# Reading a nanobody's interface with a guanylate cyclase

The starting design is a 122-residue nanobody modelled against a guanylate cyclase from Polaromonas, possibly just one domain of it. Nothing here is measured: all structures are predicted, and each effect on binding is estimated from the computed interface.

Target: MALQEHQQELDQQLAQFHRAFECGGLHGALHYLNARTSFRYTAIYRLDGQMMRNIFLYDRQGENPTSLSEVPLGDSFCQFVLRDNGFNTANSANDVRLLGNPYQGVLNSYYGLPLSRKAGTIYGTFCHFDVLPMEIPDSEIALLEAVSPMLMDQLD

Starting nanobody: QVQLQESGGGLVQAGDSLRLSCTTSGSIHDFKGMGWFRQAPGEEREFGASINSGGSTNYADSVKGRFTISRDNAKNTVYLQMNSLKAEDTAVYYCAAVGPPRRGTPGDYSYWGQGTQVTVSS

Co-folded model of the target and the binder:
């Protein structure tokens, strides 16, 4: 019963994601995914050498700051996403794993997953993040894992 | 095995200064970051200050302008200079470091000191 309800919710969410993607492309898709959460930002970054380059940014406040356009891999939380096949912090200020990272206490919440090309090589990351602490529900993580291959179909 | 040893804690008056030291048995160059967390009774441990391998520093808002982190690579020591201490700074202060994985363990490893008590009386 509970598993069937969760599967029905996921199927509906996937249908809604597909419609958002058809109507608005990647921006529509990121808007849909962001709107399901309280995170200010939803983004896709491409790995270019030792730099993470922003490919898409949805900022629910509409400011779209250019300071998020690129960041060295070693300064970003993306390094942990790529190393550990995902990264999740609900409050970076309390997270010892981030000691010495320039964004500790600046980006207080972050969830990211790796994006891989069909050949298996790393493309980059998908992430939700905010300056405020917050958690991401397991059901939302399940949705993000399910849609990540569809995002890759449109990214190269 | 890498060990972190704090010193310099104690009882001081509000407005006083205190300097904490954290000495590591390993080379300080081996850590991606070192710094200080603190925990008051009944509260979650919180970040205070850090210094990374490149020398860049970061501070929690609650201590900015009053606390300064520094390091002495030759002594394998990180310092926390705490000025204008307030009663709300009363906590156990933990030195921490993040460095290369231990043998047989994937990913970075977190190293912790035992903690040193700082008590600020009014």
């Amino acid at each position: 019963m509970a598993l069937q309800e969760h599967q029905q919710e996921l199927d509906q969410q996937l249908a809604q994601f597909h419609r958002a993607f058809e109507c608005g492309g990647l921006h529509g898709a990121l808007h849909y995914l962001n709107a399901r959460t309280s995170f200010r930002y939803t983004a896709i970054y491409r790995l270019d050498g030792q730099m993470m380059r922003n490919i898409f940014l949805y900022d629910r406040q509409g400011e779209n700051p250019t300071s998020l356009s690129e960041v060295p891999l070693g300064d970003s939380f993306c390094q942990f996403v790529l190393r550990d096949n995902g990264f999740n912090t609900a409050n970076s200020a309390n997270d010892v794993r981030l000691l010495g990272n320039p964004y500790q206490g600046v980006l207080n919440s972050y969830y990211g997953l790796p994006l891989s090309r069909k050949a298996g090589t790393i493309y980059g990351t998908f992430c939700h993040f905010d300056v405020l602490p917050m958690e991401i529900p397991d059901s939302e993580i399940a949705l993000l894992e399910a849609v990540s291959p569809m995002l890759m179909d449109q990214l190269d | 095995q890498v060990q972190l040893q704090e010193s310099g804690g104690g009882l001081v008056q509000a407005g006083d200064s205190l300097r904490l030291s954290c000495t590591t048995s390993g080379s300080i160059h081996d850590f991606k970051g070192m710094g200080w967390f603190r925990q008051a009774p009944g509260e979650e441990r919180e970040f205070g200050a850090s210094i990374n391998s490149g020398g860049s520093t970061n501070y929690a808002d609650s201590v900015k302008g009053r606390f300064t982190i520094s390091r002495d690579n030759a002594k394998n020591t990180v310092y926390l200079q705490m000025n204008s201490l307030k009663a709300e700074d009363t906590a156990v202060y933990y030195c921490a470091a993040v460095g290369p994985p231990r043998r047989g363990t994937p990913g970075d490893y977190s190293y912790w000191g035992q903690g040193t008590q700082v008590t600020v009386s009014s």

Numbering is sequential along each chain, not by an antibody scheme. Residues belong to the nanobody unless marked as the target's.

The nanobody sits with its framework and loops around target Val96 and Leu99. Framework residues Phe37, Phe47 and Trp112 pack against this greasy patch, along with Ser50 in CDR2 and Val98 and Ser110 in CDR3. Glu44, Phe47, Asn52 and Asn58 supply hydrogen bonds nearby. Target Arg83 forms a salt bridge with Asp108 but also lies close to the positive Lys32.

Each variant is built on, and compared with, the best design so far: the incumbent.

## Variant 1

What happens when Thr105 to Ser is paired with Asp108 to Ser? Thr105 has no steady target contact, while Asp108 pairs with target Arg83.

Computed binding goes down sharply, and no reliable complex emerges. Losing the acid is a plausible cause, but the mutations are not tested separately.

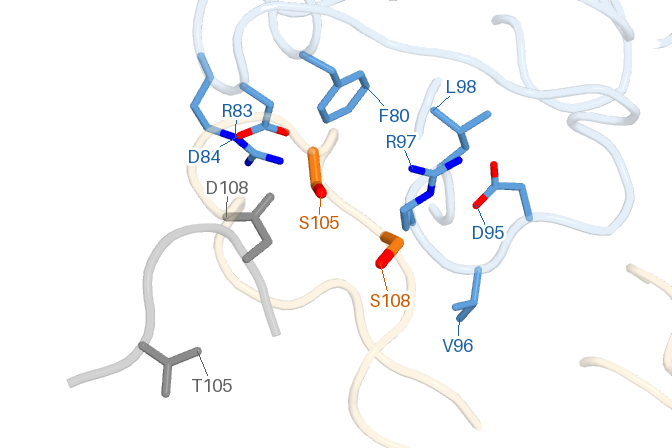
Thr105 to Ser and Asp108 to Ser near target Phe80, Arg83 and Asp84, with old side chains gray, new ones orange and target residues blue. These views use one predicted model apiece and draw its polar contacts as dashes; a bond that most other predictions lack is treated as absent in the text.

## Variant 2

How does Ser50 to Ala fare? The serine rests against target Leu99.

The calculation strongly disfavors it and cannot place the nanobody with confidence. Only a hydroxyl is removed, so polarity may matter here, though the serine's packing contact does not explain so large a loss.

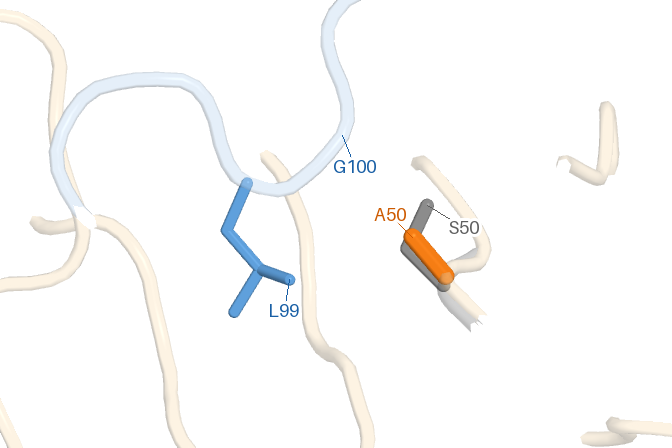
Ser50 to Ala beside target Leu99 and Gly100.

## Variant 3

What does Val98 to Gln do? The valine nestles against target Val96 and Leu99.

This variant badly underperforms in silico, with no dependable pose. A longer, polar side chain probably fits poorly against these hydrocarbon neighbors.

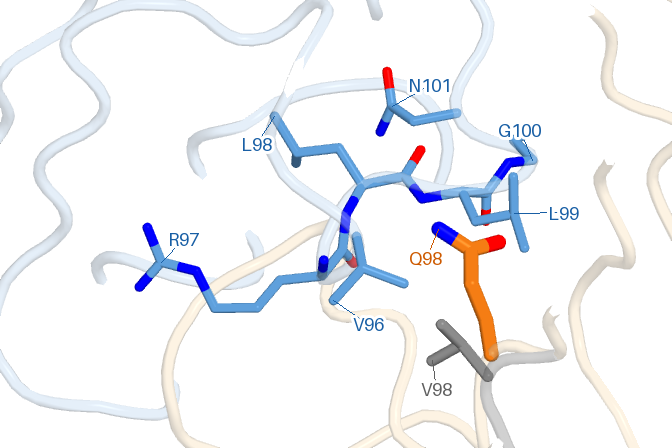
Val98 to Gln near target Val96, Arg97 and Leu99.

## Variant 4

What about Ser50 to Asn together with Asp108 to Arg? The old residues contact target Leu99 and Arg83, respectively.

The pair is expected to reduce affinity greatly, and the docking becomes uncertain. Arg108 may repel target Arg83, which leaves the asparagine's own effect unknown.

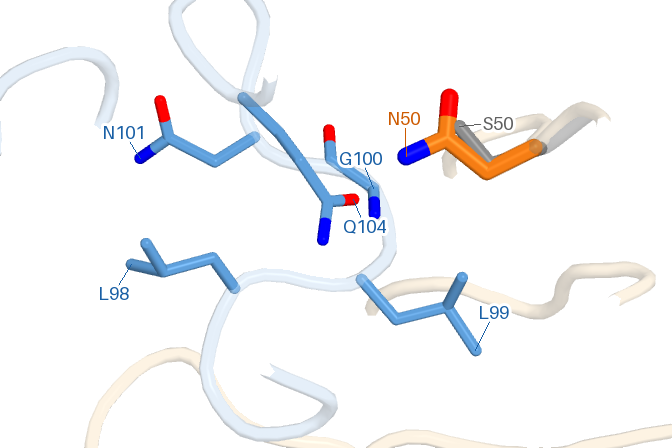
Ser50 to Asn near target Leu99, Gly100 and Gln104.

## Variant 5

How does Asp108 to Glu compare? It keeps the charge that pairs with target Arg83 and lengthens the side chain by one carbon.

Computed binding falls steeply, and no convincing pose remains. Charge alone is evidently not enough; aspartate's shorter reach may suit the local geometry.

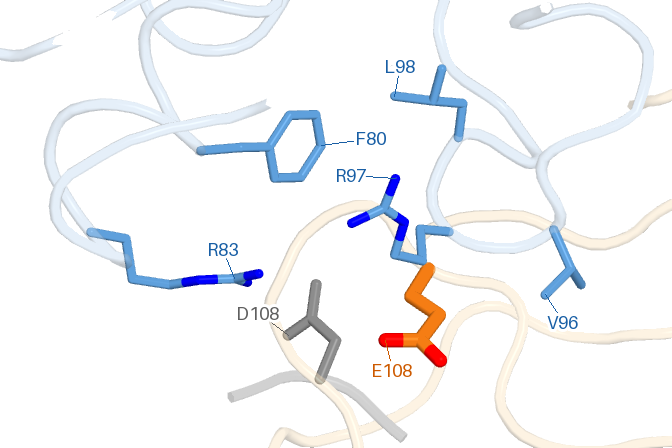
Asp108 to Glu near target Phe80, Arg83 and Arg97.

## Variant 6

What follows from Ala96 to Arg? This CDR3 alanine only grazes target Val96 and Leu99.

The mutation is heavily disfavored by the calculation, which finds no trustworthy arrangement. A long, charged side chain probably crowds the greasy patch.

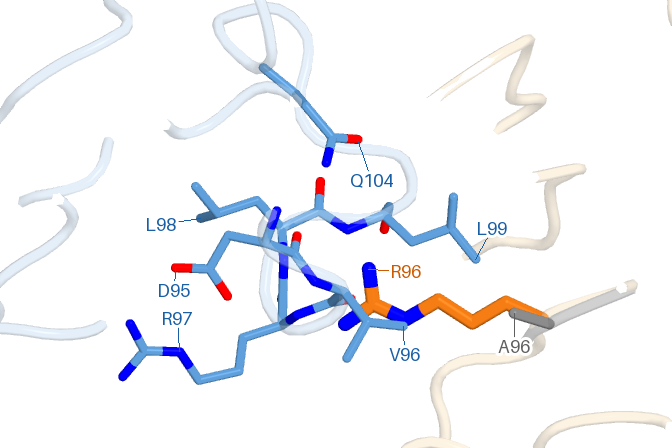
Ala96 to Arg near target Val96, Arg97 and Leu99.

## Variant 7

How do Ala97 to Met and Asp108 to Tyr perform together? Ala97 brushes target Leu99, and Asp108 holds the salt bridge to target Arg83.

They underperform by a wide margin in silico, leaving the pose unresolved. Added bulk at either position, or loss of the aspartate, could be responsible.

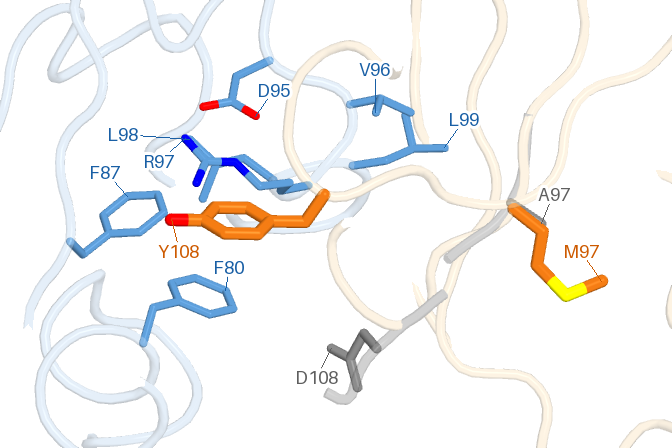
Ala97 to Met and Asp108 to Tyr near target Phe80, Val96 and Leu99.

## Variant 8

What comes of Pro106 to Leu with Ser110 to Val? Pro106 makes no lasting target contact, while Ser110 lies against target Val96.

Computed binding goes up, and this variant becomes the incumbent, carrying both mutations forward. Leu106 packs against target Leu82 and Arg83, and Val110 against target Val96 and Arg97. Lys32 leaves target Arg83 to hydrogen-bond with the backbone of target Gly74, although Phe37 loses some packing.

Both new side chains probably bury more nonpolar surface, since even arginine offers a hydrocarbon stem to lean on. Neither can take sole credit.

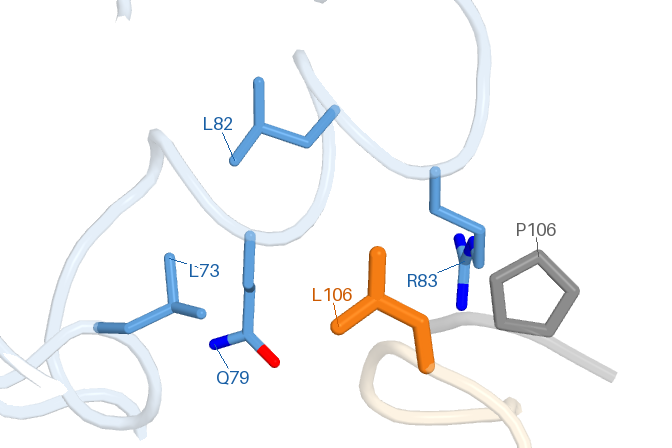
Pro106 to Leu beside target Gln79, Leu82 and Arg83.

## Variant 9

What is the effect of Gly33 to His with Val98 to Ser? Gly33, in CDR1, skims target Leu99 and Gly100, and Val98 packs against target Leu99.

A large drop in affinity is expected, and the complex is no longer confidently modelled. Histidine may need more room than glycine leaves, or serine may give up useful hydrophobic contact.

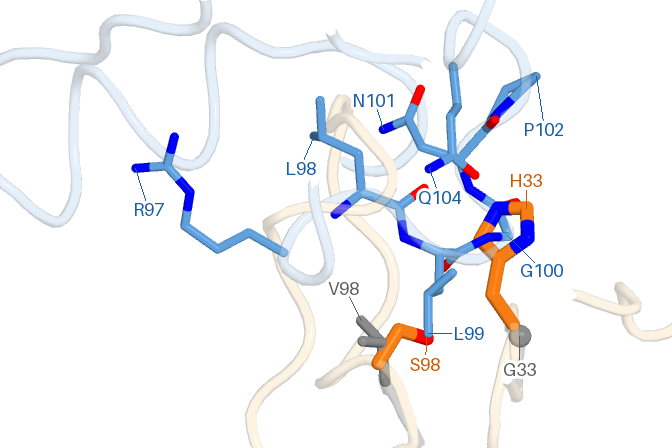
Gly33 to His and Val98 to Ser near target Leu99 and Gly100.

## Variant 10

Where do Leu106 to Ile and Tyr109 to His lead? Leu106 leans on target Leu82 and Arg83, while Tyr109 has only slight contact with that arginine.

The variant far outperforms the incumbent in silico and replaces it, so both mutations stay. Ile106 now packs against target Asp84, and His109 has no steady partner. Phe37 regains target Leu99 and Phe47 gains a backbone hydrogen bond with target Asn94, but Lys32 returns to the vicinity of target Arg83.

These mixed shifts do not explain so large a gain. Either mutation may help CDR3 settle into a better shape.

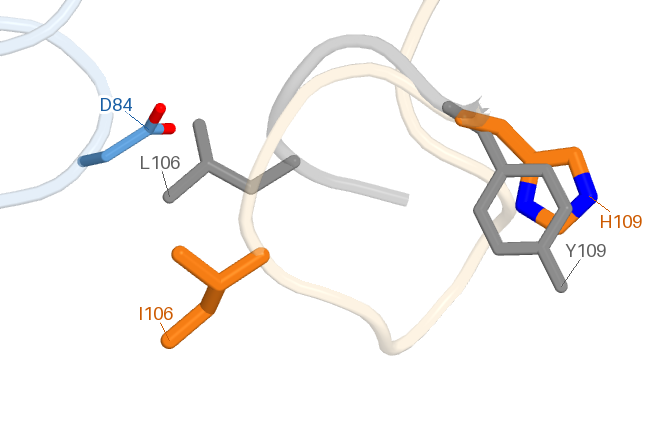
Leu106 to Ile and Tyr109 to His, with target Asp84.

## Variant 11

What do Asn52 to Leu and Val98 to Ile produce? Asn52 packs on target Gly100 and hydrogen-bonds to its backbone; Val98 now touches target Arg97 and Leu99.

The calculation strongly disfavors the pair and yields no reliable pose. Leucine's side chain cannot make that hydrogen bond, and isoleucine may overfill the valine's space, so either could be at fault.

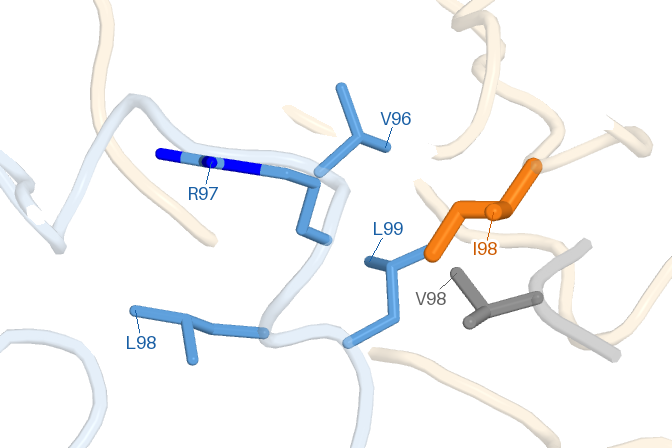
Val98 to Ile near target Val96, Arg97 and Leu99.

## Variant 12

How does Ile106 to Tyr turn out? The isoleucine rests on target Asp84.

Computed binding goes down. Tyr106 hardly reaches target Asp84, and Pro101 loses its packing against target Arg83. The broad ring seems to seat this loop less well than a compact aliphatic side chain.

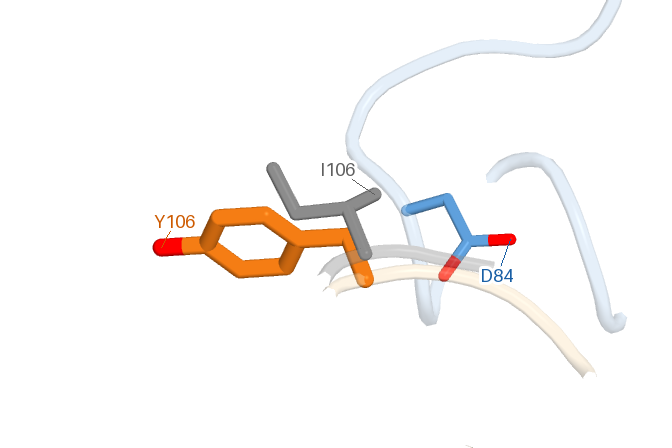
Ile106 to Tyr beside target Asp84.

## Variant 13

What changes with Asp108 to Pro? In the incumbent, the aspartate forms a salt bridge with target Arg83.

The variant underperforms severely in silico. Pro108 packs against target Phe80 and Ile106 reaches target Arg83, but Phe47 loses target Leu99 and Asn52 loses its hydrogen bond to target Gly100. Proline removes both the acid and a backbone NH, and may bend CDR3 enough to disturb distant contacts.

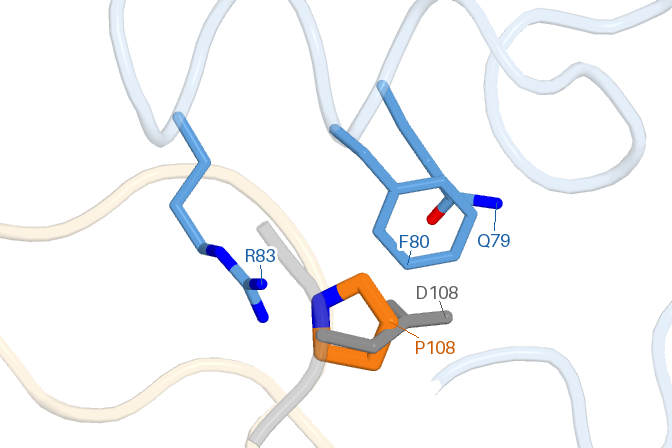
Asp108 to Pro near target Gln79, Phe80 and Arg83.

## Variant 14

What does Gly107 to Asp bring? The glycine lies at the fringe of target Arg83 and Asp84.

Computed binding is essentially unchanged, and the incumbent keeps its glycine. Asp107 forms a salt bridge with target Arg97, while Asp108 loses its bridge to target Arg83 and Ile106 shifts onto target Phe80. The gains and losses appear to cancel.

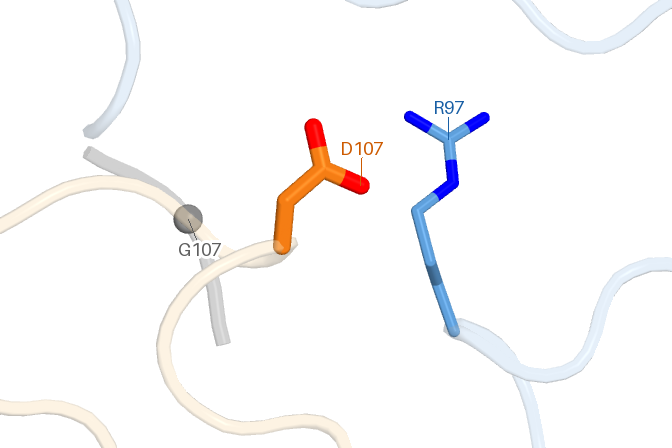
Gly107 to Asp beside target Arg97.

## Variant 15

How does Val98 to Tyr combine with Ile106 to Arg? Val98 contacts target Arg97 and Leu99, and Ile106 contacts target Asp84.

The combination is expected to reduce affinity substantially, and no credible pose is found. Tyrosine may be too bulky, or Arg106 may be repelled by target Arg83 despite the acid next door.

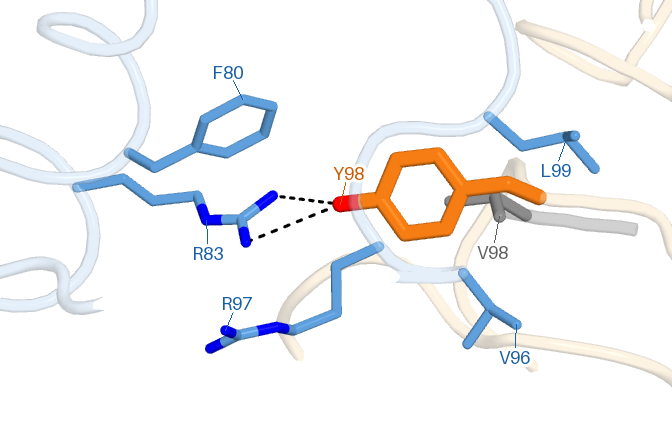
Val98 to Tyr near target Val96, Arg97 and Leu99.

## Variant 16

What results from Ser50 to Arg? In the incumbent, the serine makes only glancing contact with target Leu99, Gly100 and Gln104.

The calculation favors this variant, which becomes the incumbent. Arg50 packs along target Ala93, Leu99 and Gln104, hydrogen-bonding to Gln104 and the backbone of Ala93. Lys32 again trades target Arg83 for the Gly74 backbone, while Phe47 gives up target Leu99 and its hydrogen bond with target Asn94.

Arginine probably combines a stem long enough to pack with a tip that reaches polar partners. Alanine and asparagine lack that reach, though both were tried on the starting design.

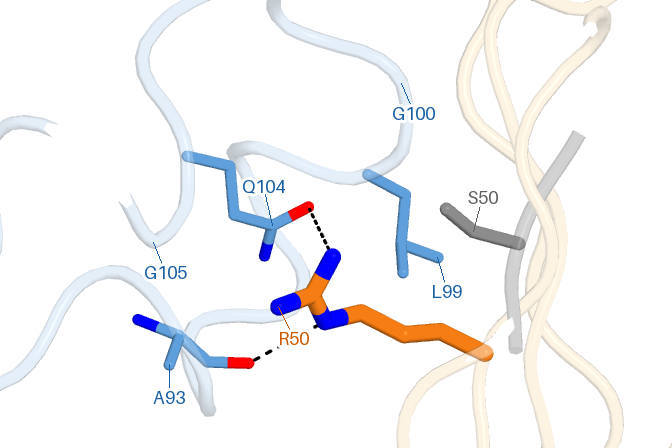
Ser50 to Arg among target Ala93, Leu99 and Gln104.

## What this target wants from a binder

The best design carries Ser50 to Arg, Pro106 to Ile, Tyr109 to His and Ser110 to Val. It far outperforms the start in silico, with a confidently predicted interface.

Best design: QVQLQESGGGLVQAGDSLRLSCTTSGSIHDFKGMGWFRQAPGEEREFGARINSGGSTNYADSVKGRFTISRDNAKNTVYLQMNSLKAEDTAVYYCAAVGPPRRGTIGDHVYWGQGTQVTVSS

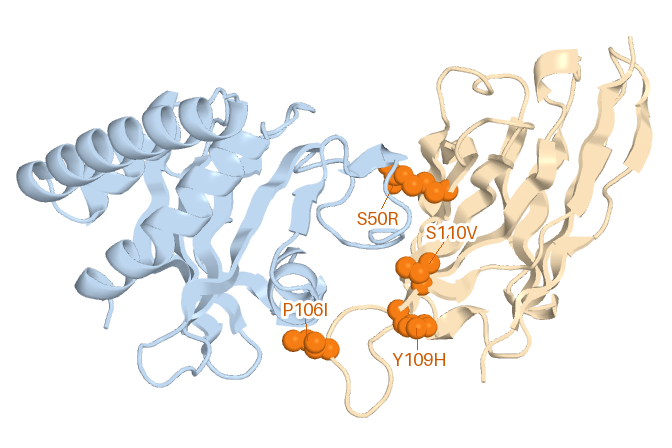
The whole final complex, with the target pale blue, the nanobody pale orange and side chains that differ from the start as orange spheres.

The predictions favor hydrophobic cover for target Val96 and Leu99, supplied by Phe37, Val98 and Trp112. Around it, Phe47 packs against target Asn94, Val110 against target Arg97, and a branched aliphatic residue at 106 against target Leu82 and Arg83.

They also favor polar groups of the right length. Arg50 reaches target Ala93 and Gln104, and Lys32 meets the backbone of target Gly74. Asp108 ends up hydrogen-bonded to target Gln79 and packed against target Phe80, so its value probably extends beyond the original salt bridge.

Every variant that replaces Asp108 or Val98 is strongly disfavored, although several carry another mutation too. The calculations also argue against Ala at 50, Arg at 96 and Tyr at 106, and find no net benefit in an extra acid at 107.